Our target was a GAF domain-containing protein from the bacterium Chengkuizengella. GAF domains are found in many signalling proteins, where they often bind small molecules. The sequence we worked with, which may be one domain of the full protein, was this: MGSLQPEIEKHLEGIRLLSSSDFAGFAILDHQEYIIRWKYVSGNRNDRYKRIKLRPGKGIAGQVIKHGRPVIFDSQYDKKLIDLREYPILLAESLEAVAAVPVTLKNAVAGVLMIGSRILRDFDKQTIELLESIAEQLGSMIQNYNSNDREIFQSLRKPNSNKTNRKLGG

The site lay mainly on two target helices. One offered Lys10, His11, Glu13, Gly14, Leu17 and Leu18, with Ser20 in the loop beyond. The other ran from Gln126 through Glu129, Leu130, Ser133 and Ile134 to Gln137, with Asp124 just before it. So the surface mixed greasy patches with charged and polar ones.

Against it we set a minibinder, 76 residues folded into three helices: SNPRADVLLKRIAEAGPPFKSFFKIALQVMTKEQLEYVLEELKKMLEKSEAEGSSEEFIEFLKELIEFTEELLKEM

Structure prediction before any mutation:
Amino acid sequence: MGSLQPEIEKHLEGIRLLSSSDFAGFAILDHQEYIIRWKYVSGNRNDRYKRIKLRPGKGIAGQVIKHGRPVIFDSQYDKKLIDLREYPILLAESLEAVAAVPVTLKNAVAGVLMIGSRILRDFDKQTIELLESIAEQLGSMIQNYNSNDREIFQSLRKPNSNKTNRKLGG
Amino acid sequence: SNPRADVLLKRIAEAGPPFKSFFKIALQVMTKEQLEYVLEELKKMLEKSEAEGSSEEFIEFLKELIEFTEELLKEM
Repeated sequence: MGSLQPEIEKHLEGIRLLSSSDFAGFAILDHQEYIIRWKYVSGNRNDRYKRIKLRPGKGIAGQVIKHGRPVIFDSQYDKKLIDLREYPILLAESLEAVAAVPVTLKNAVAGVLMIGSRILRDFDKQTIELLESIAEQLGSMIQNYNSNDREIFQSLRKPNSNKTNRKLGG
Repeated sequence: SNPRADVLLKRIAEAGPPFKSFFKIALQVMTKEQLEYVLEELKKMLEKSEAEGSSEEFIEFLKELIEFTEELLKEM
């Protein structure tokens, strides 16, 4: 298996298109730095997302990670209650509506999957259900990839590199 | 009249077998009406693919999605 990046990006493109959204993003919490970054995106207009660094509790992704609950800003939220300076991804991508859900690894919220629209809209029940299901799959993909990488990495540290007979764990 | 289903069908045709797990998840969240429509369109796509001589891998992929869609419909 190669890098996870192309597969994650294809999932983001898939959910973006199936939800009729303009943007999809996957943010990850780095536990060593305690910083959340938007690591993978689809439909972005620029690369400003790369410079966004959030702590749990801050921004869309920080709220999802801190509370373990979806955050939905759609046509029914009060815009006067939102300070856009606190939500850099909304500014960076000109988003008017978002739905973000937690991605769980090993019983902990480790990331966030978000879709966003540049026009104000609602996200129907089927769209939220799809978003949550894909978030669950992304968590499983990352957990399985990390287990496989650790096994491969251990093999590469040993001098006997030409003989690798390994079985993948679930 | 089935815009989400049409987007899914287009993605199935374009992205093919490597994206199979995503397609199965997308099917699982669809309504009965959407699944019935997708099933009919997948069968047409299979017939066309067989007539055009598409790869064995792609043909088996479509057969797998058809079977999966039929299983979902049986539970409804």

Every structure here was modelled, and every change in binding was judged from a prediction model's scoring of the interface, not at the bench. Each round's mutations were made on the best design so far, which I'll call the reference.

The first round brought Arg4Gln and Ala15Lys, both in the binder's helix 1. Arg4 formed a salt bridge with target Asp124 and hydrogen bonds to Gln126 and Thr127, while Ala15 had no steady contact. Following Arg4Gln and Ala15Lys, the binder–target complex showed much improved predicted binding, and both were carried forward. Gln4 only grazed the target, but Lys15 formed a salt bridge with Glu13. That pairing of opposite charges may have helped, though the contacts don't explain why losing Arg4's bonds did no harm.

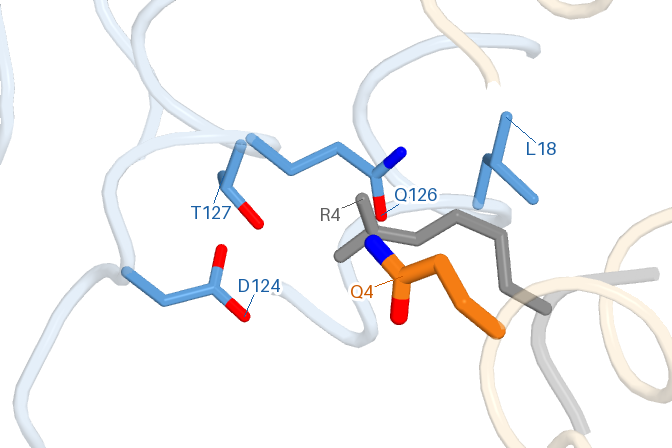
Binder mutation Arg4Gln beside target Leu18, Asp124, Gln126 and Thr127, with the old side chain in gray, the new one in orange and the target's residues in blue. Throughout, dashed lines are the polar contacts of just the one model drawn; the text counts only contacts that most of the models share.

Next came Phe22Val in helix 2 and Met30Phe in the loop after it. Phe22 packed against target His11, Gly14, Ile15, Leu18 and Ile134; Met30 made only light contact with Gln126. With Phe22Val and Met30Phe, predicted binding weakened greatly, and the reference stayed put. The model could not place this variant with confidence, so there were no new contacts to read. Valine's smaller side chain may have filled less of the space Phe22 had held.

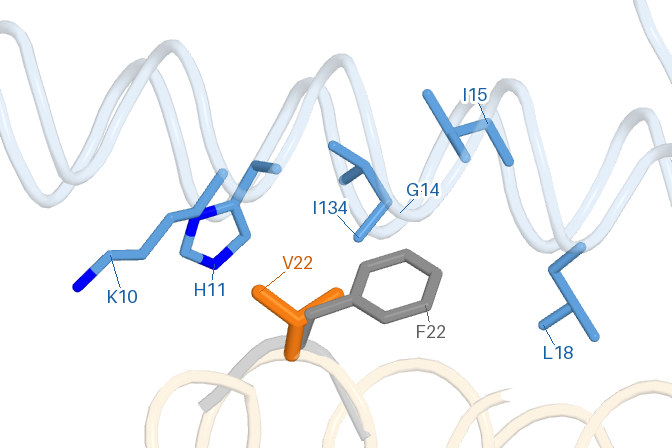
Phe22Val, laid onto the earlier design's pose, near target His11, Gly14, Leu18 and Ile134.

The following round paired Phe19Leu, in the loop between helices 1 and 2, with Phe22Ser. Phe19 lay against target Lys10, Glu13 and Gly14, and Phe22 sat in the greasy patch just described. Phe19Leu and Phe22Ser probably impaired binding severely, and neither was kept. Again the pose was too uncertain to give contacts. Serine is small and polar, likely a poor stand-in for phenylalanine there.

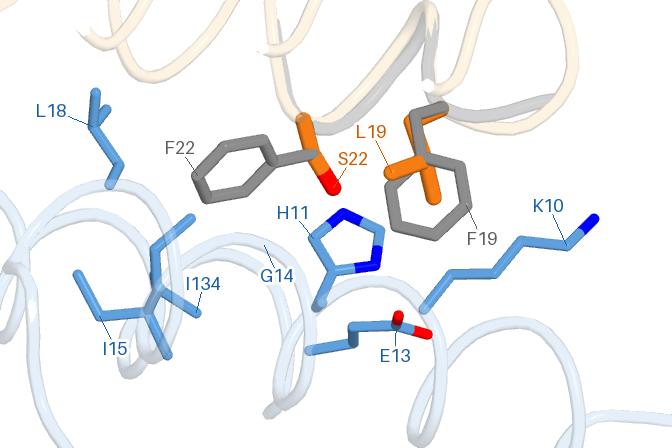
Phe19Leu and Phe22Ser, laid onto the earlier pose, near target Lys10, His11, Glu13 and Leu18.

Then helix 1 again, with Lys10Arg and Arg11Gln. The binder's Lys10 had no steady contact; Arg11 packed on target Leu17. Following Lys10Arg and Arg11Gln, the complex showed improved predicted binding, and both joined the reference. Yet Arg10 still had no steady partner, and Gln11 packed on Leu17 just as Arg11 had. The contacts don't account for the gain.

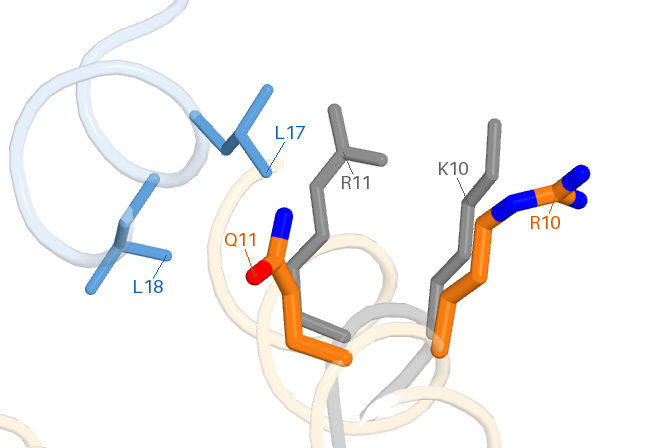
Binder mutations Lys10Arg and Arg11Gln beside target Leu17 and Leu18.

The next round tried Leu8Val in helix 1 and Phe19His in the loop. Leu8 packed on target Leu18, and Phe19 on Lys10 and Glu13. With Leu8Val and Phe19His, predicted binding weakened greatly, so the reference was unchanged. No trustworthy pose emerged. Valine offers less greasy surface than leucine, and histidine is more polar than phenylalanine; either could have contributed.

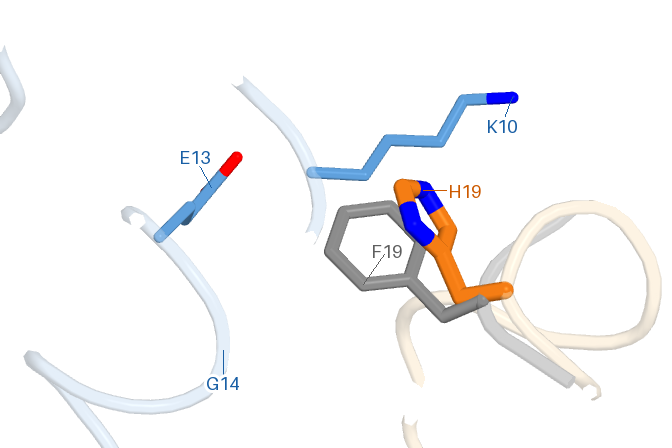
Phe19His, laid onto the earlier pose, near target Lys10, Glu13 and Gly14.

After that came Gln11Arg with Phe22Val. Gln11 packed on target Leu17, while Phe22 still covered His11, Gly14, Ile15, Leu18 and Ile134. Gln11Arg and Phe22Val probably impaired binding severely, and both were dropped. The binder settled in a different pose. There Arg11 reached Asp124 with a salt bridge, hydrogen-bonded to Thr127 and the backbone of Leu18, and packed on Leu130; Val22 met Ser133 and Ile134. The new polar bonds apparently didn't make up for what the old pose had offered.

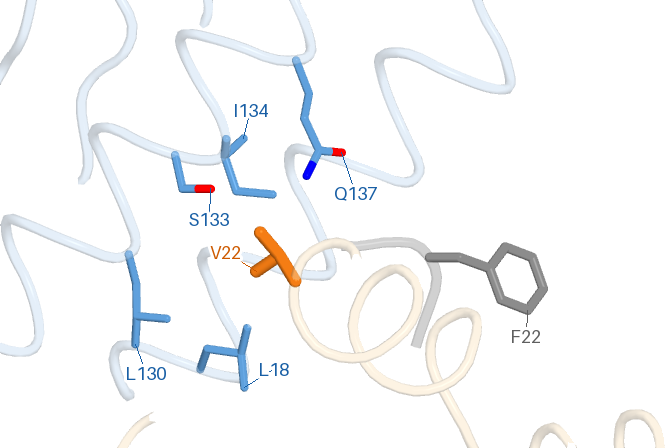
Phe22Val in its new pose, with the old binder laid over it, near target Leu130, Ser133 and Ile134.

We moved on to Pro18Ala in the loop and Ala26Gly in helix 2. Pro18 packed on target Lys10, and Ala26 lightly touched Leu18 and Leu130. Following Pro18Ala and Ala26Gly, the complex showed severely impaired predicted binding, and the reference stood. Contacts could not be read reliably. Both new residues are smaller, which may have left less to hold the target.

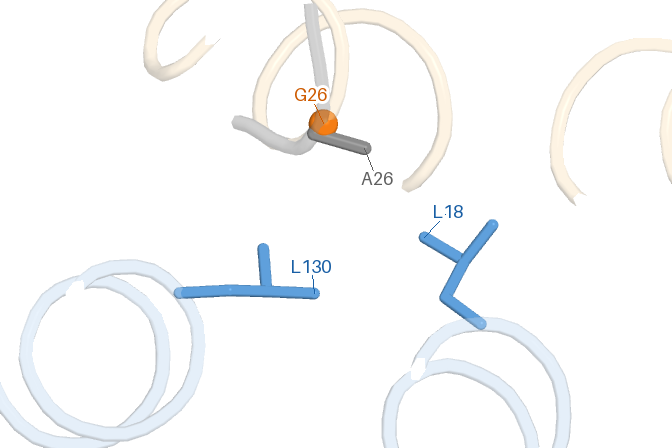
Ala26Gly in the binder's helix 2, near target Leu18 and Leu130.

Ala26 came up again, this time as Ala26Pro alongside Ile25Val. Ile25 packed on target Ser133, Ile134 and Gln137; Ala26 still made its light contacts with Leu18 and Leu130. With Ile25Val and Ala26Pro, predicted binding weakened greatly, and neither went forward. The pose was again unreliable. Proline fits poorly within a helix, so it is a reasonable suspect, but the pair can't be separated.

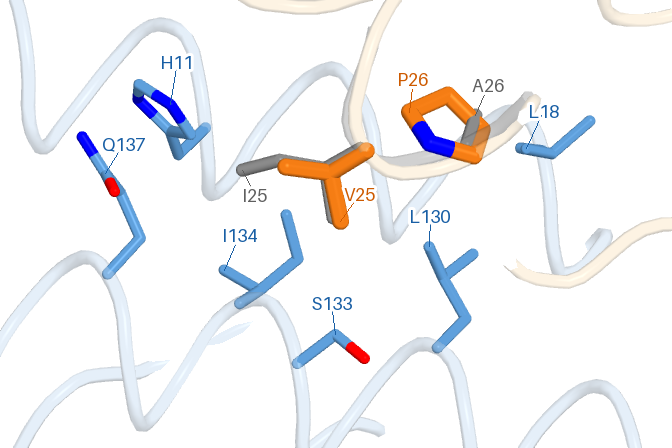
Ile25Val and Ala26Pro, laid onto the earlier pose, near target Leu18, Leu130, Ile134 and Gln137.

The next pair was Phe22Asn and Val29Ile, both in helix 2. Phe22 held its usual greasy patch, while Val29 packed on target Glu129 and Leu130 and its backbone hydrogen-bonded to Gln126. Phe22Asn and Val29Ile probably impaired binding severely, and the reference didn't move. The binder shifted to another pose, with Asn22 on Leu17 and Ile29 on Lys10, His11 and Gly14. Polar asparagine was likely a weak substitute in a greasy setting.

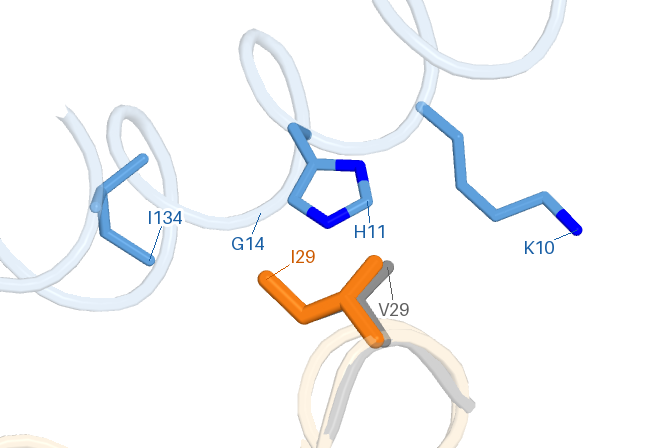
Val29Ile in its new pose, with the old binder laid over it, near target Lys10, His11 and Gly14.

Then Gln11Met and Phe22Val were tried together. Gln11 packed on target Leu17, and Phe22 on His11, Gly14, Ile15, Leu18 and Ile134. Following Gln11Met and Phe22Val, the complex showed improved predicted binding, and both became part of the reference. Met11 now packed on both Leu17 and Leu18, while Val22 kept only His11 and Gly14. Greasy methionine suits two leucines, which may have offset the smaller residue at 22.

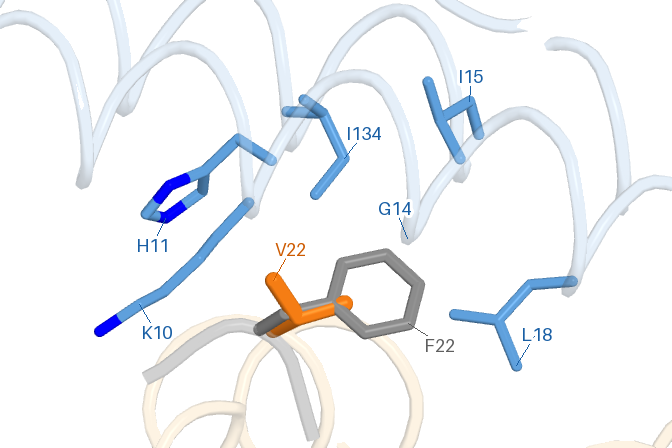
Phe22Val near target His11, Gly14, Ile15, Leu18 and Ile134.

Next were Phe19Tyr in the loop and Ser21Ala at the start of helix 2. Phe19 packed on target Lys10 and Glu13, and Ser21 hydrogen-bonded to His11. With Phe19Tyr and Ser21Ala, predicted binding held steady, so the reference was left as it was. Tyr19 kept the same packing and added a hydrogen bond to Glu13, the backbone of Pro18 gained one to Lys10, and Ala21 merely brushed His11. Gains and loss may have cancelled out.

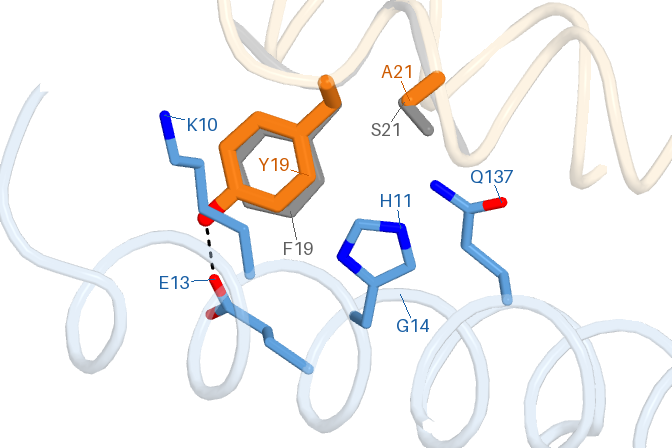
Phe19Tyr and Ser21Ala near target Lys10, His11 and Glu13.

Another round put Leu8Phe with Phe19Glu. Leu8 packed on target Leu18, and Phe19 on Lys10 and Glu13. Leu8Phe and Phe19Glu probably impaired binding severely, and both were set aside. Phe8 still packed on Leu18 and Val22 picked up Ile134, but Glu19 moved to His11 and Lys15 lost its salt bridge with Glu13. A second negative charge near Glu13 was probably unwelcome.

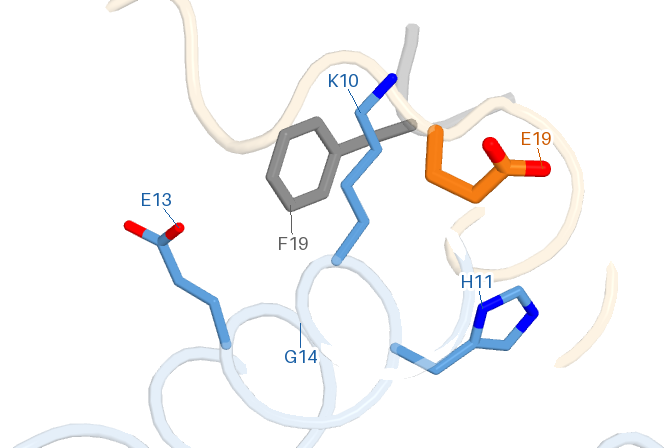
Phe19Glu near target Lys10, His11, Glu13 and Gly14.

Phe19Ala and Val22Ala followed. Phe19 lay on target Lys10 and Glu13, and Val22 on His11 and Gly14. Following Phe19Ala and Val22Ala, the complex showed severely impaired predicted binding, and the reference held. No dependable contacts came out of the model. Alanine is smaller than either residue, so packing was probably lost at both places.

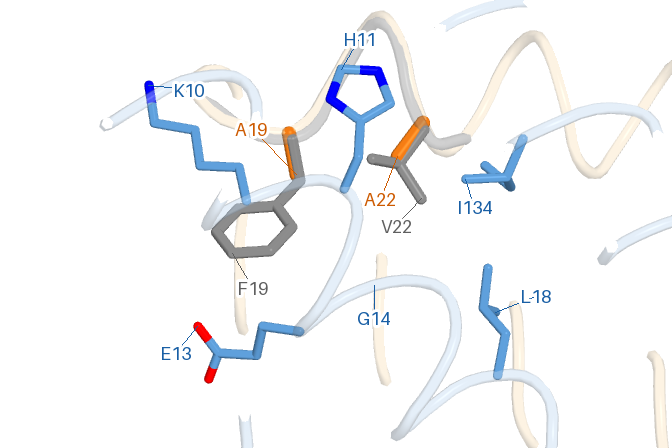
Phe19Ala and Val22Ala, laid onto the earlier pose, near target Lys10, His11, Glu13 and Gly14.

Phe19Leu then returned, now beside Gln34His in helix 3. Phe19 packed on target Lys10 and Glu13, and Gln34 hydrogen-bonded to Gln126. With Phe19Leu and Gln34His, predicted binding weakened clearly, and neither was adopted. Leu19 kept Lys10 but not Glu13, His34 only skimmed Gln126, and Val29's backbone lost its hydrogen bond there, though Lys15 now packed on Leu17. Leucine, lacking an aromatic ring, may have covered less of the surface.

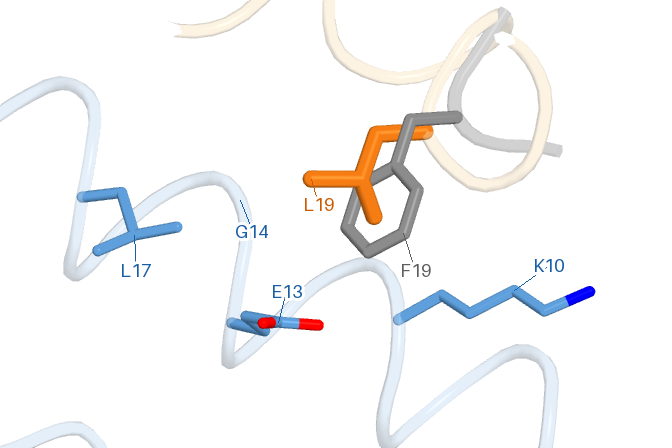
Phe19Leu near target Lys10, Glu13, Gly14 and Leu17.

The next two were Gln4Tyr in helix 1 and Ile25Trp in helix 2. Gln4 made slight contact with target Asp124 and Gln126; Ile25 packed on Ser133, Ile134 and Gln137. Gln4Tyr and Ile25Trp probably impaired binding severely, and the reference was kept. Tyr4 gained packing on Gln126 and Leu130, but Trp25 lost Ile134, and Ser21 lost its hydrogen bond to His11. Tryptophan may simply have been too bulky for isoleucine's place.

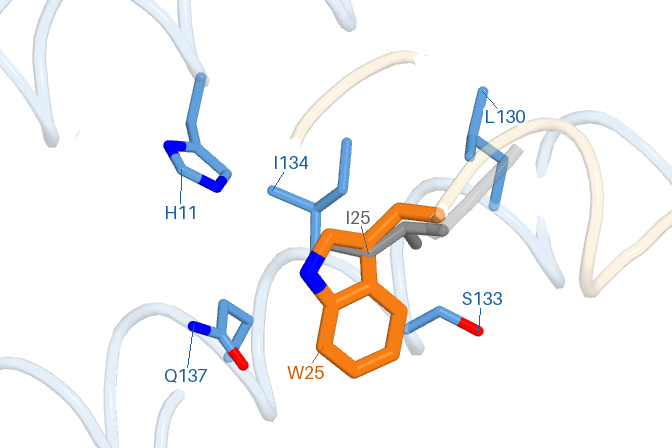
Ile25Trp near target His11, Ser133, Ile134 and Gln137.

Met11Leu and Ser21Arg came next. Met11 packed on target Leu17 and Leu18, and Ser21 hydrogen-bonded to His11. Following Met11Leu and Ser21Arg, the complex showed essentially unchanged predicted binding, and the reference stayed. Leu11 packed on the same two leucines, while Arg21 only lightly touched His11, Gln137 and Met141. Methionine and leucine are both greasy and similar in size, which fits the steady result.

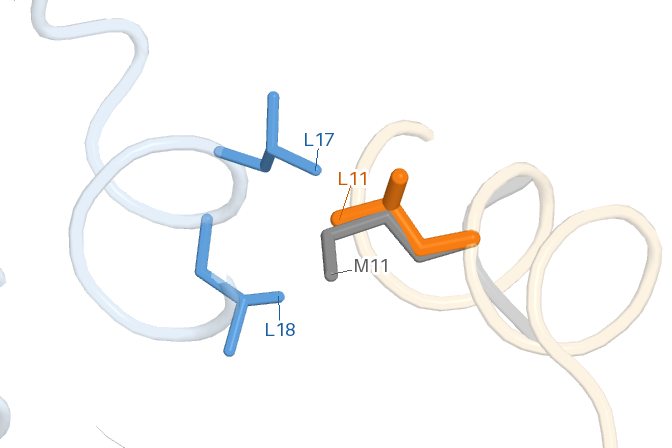
Met11Leu, with the old binder laid over it, beside target Leu17 and Leu18.

That was the last round, so the best design overall was the reference set by Gln11Met and Phe22Val. It differed from the start by Arg4Gln, Lys10Arg, Ala15Lys, Arg11Met and Phe22Val, and was predicted to bind far better: SNPQADVLLRMIAEKGPPFKSVFKIALQVMTKEQLEYVLEELKKMLEKSEAEGSSEEFIEFLKELIEFTEELLKEM

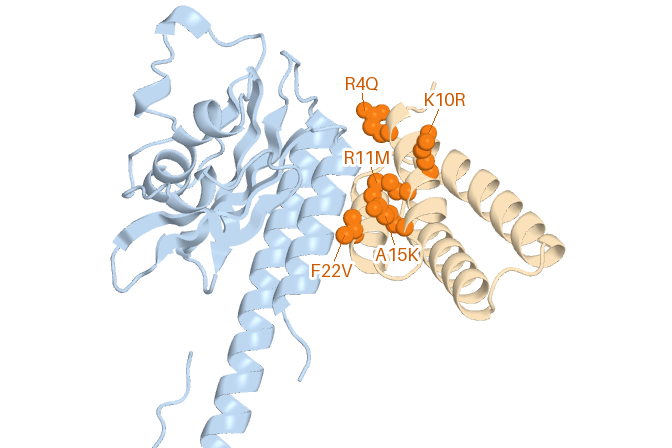
The whole final complex, with the target in pale blue, the binder in pale orange and the side chains that differ from the start as orange spheres.

So what did this target seem to want? The predictions favored a greasy side chain at binder position 11, methionine or leucine, against target Leu17 and Leu18, with Leu8 beside it on Leu18. They favored lysine at 15, facing Glu13. At 19 they favored an aromatic ring, phenylalanine or tyrosine, over Lys10 and Glu13; leucine, histidine, alanine and glutamate all fared worse, though always with a partner mutation.

Position 22 depended on its company. Valine was accepted alongside Met11 but not in two earlier pairings, and serine, asparagine and alanine all came with large predicted losses. Isoleucine at 25 looked best kept, since both valine and tryptophan appeared in failing pairs. The same caution covers Pro18, Ala26, Val29 and Gln34. Position 21 looked forgiving: serine, alanine and arginine were all tolerated.

What the predictions advise against, then, is shrinking or charging the ring at 19, putting small or polar residues at 22, and disturbing the helix 2 face that meets Leu130, Ser133 and Ile134. Because mutations came in pairs, these are leads to test one at a time, not settled rules.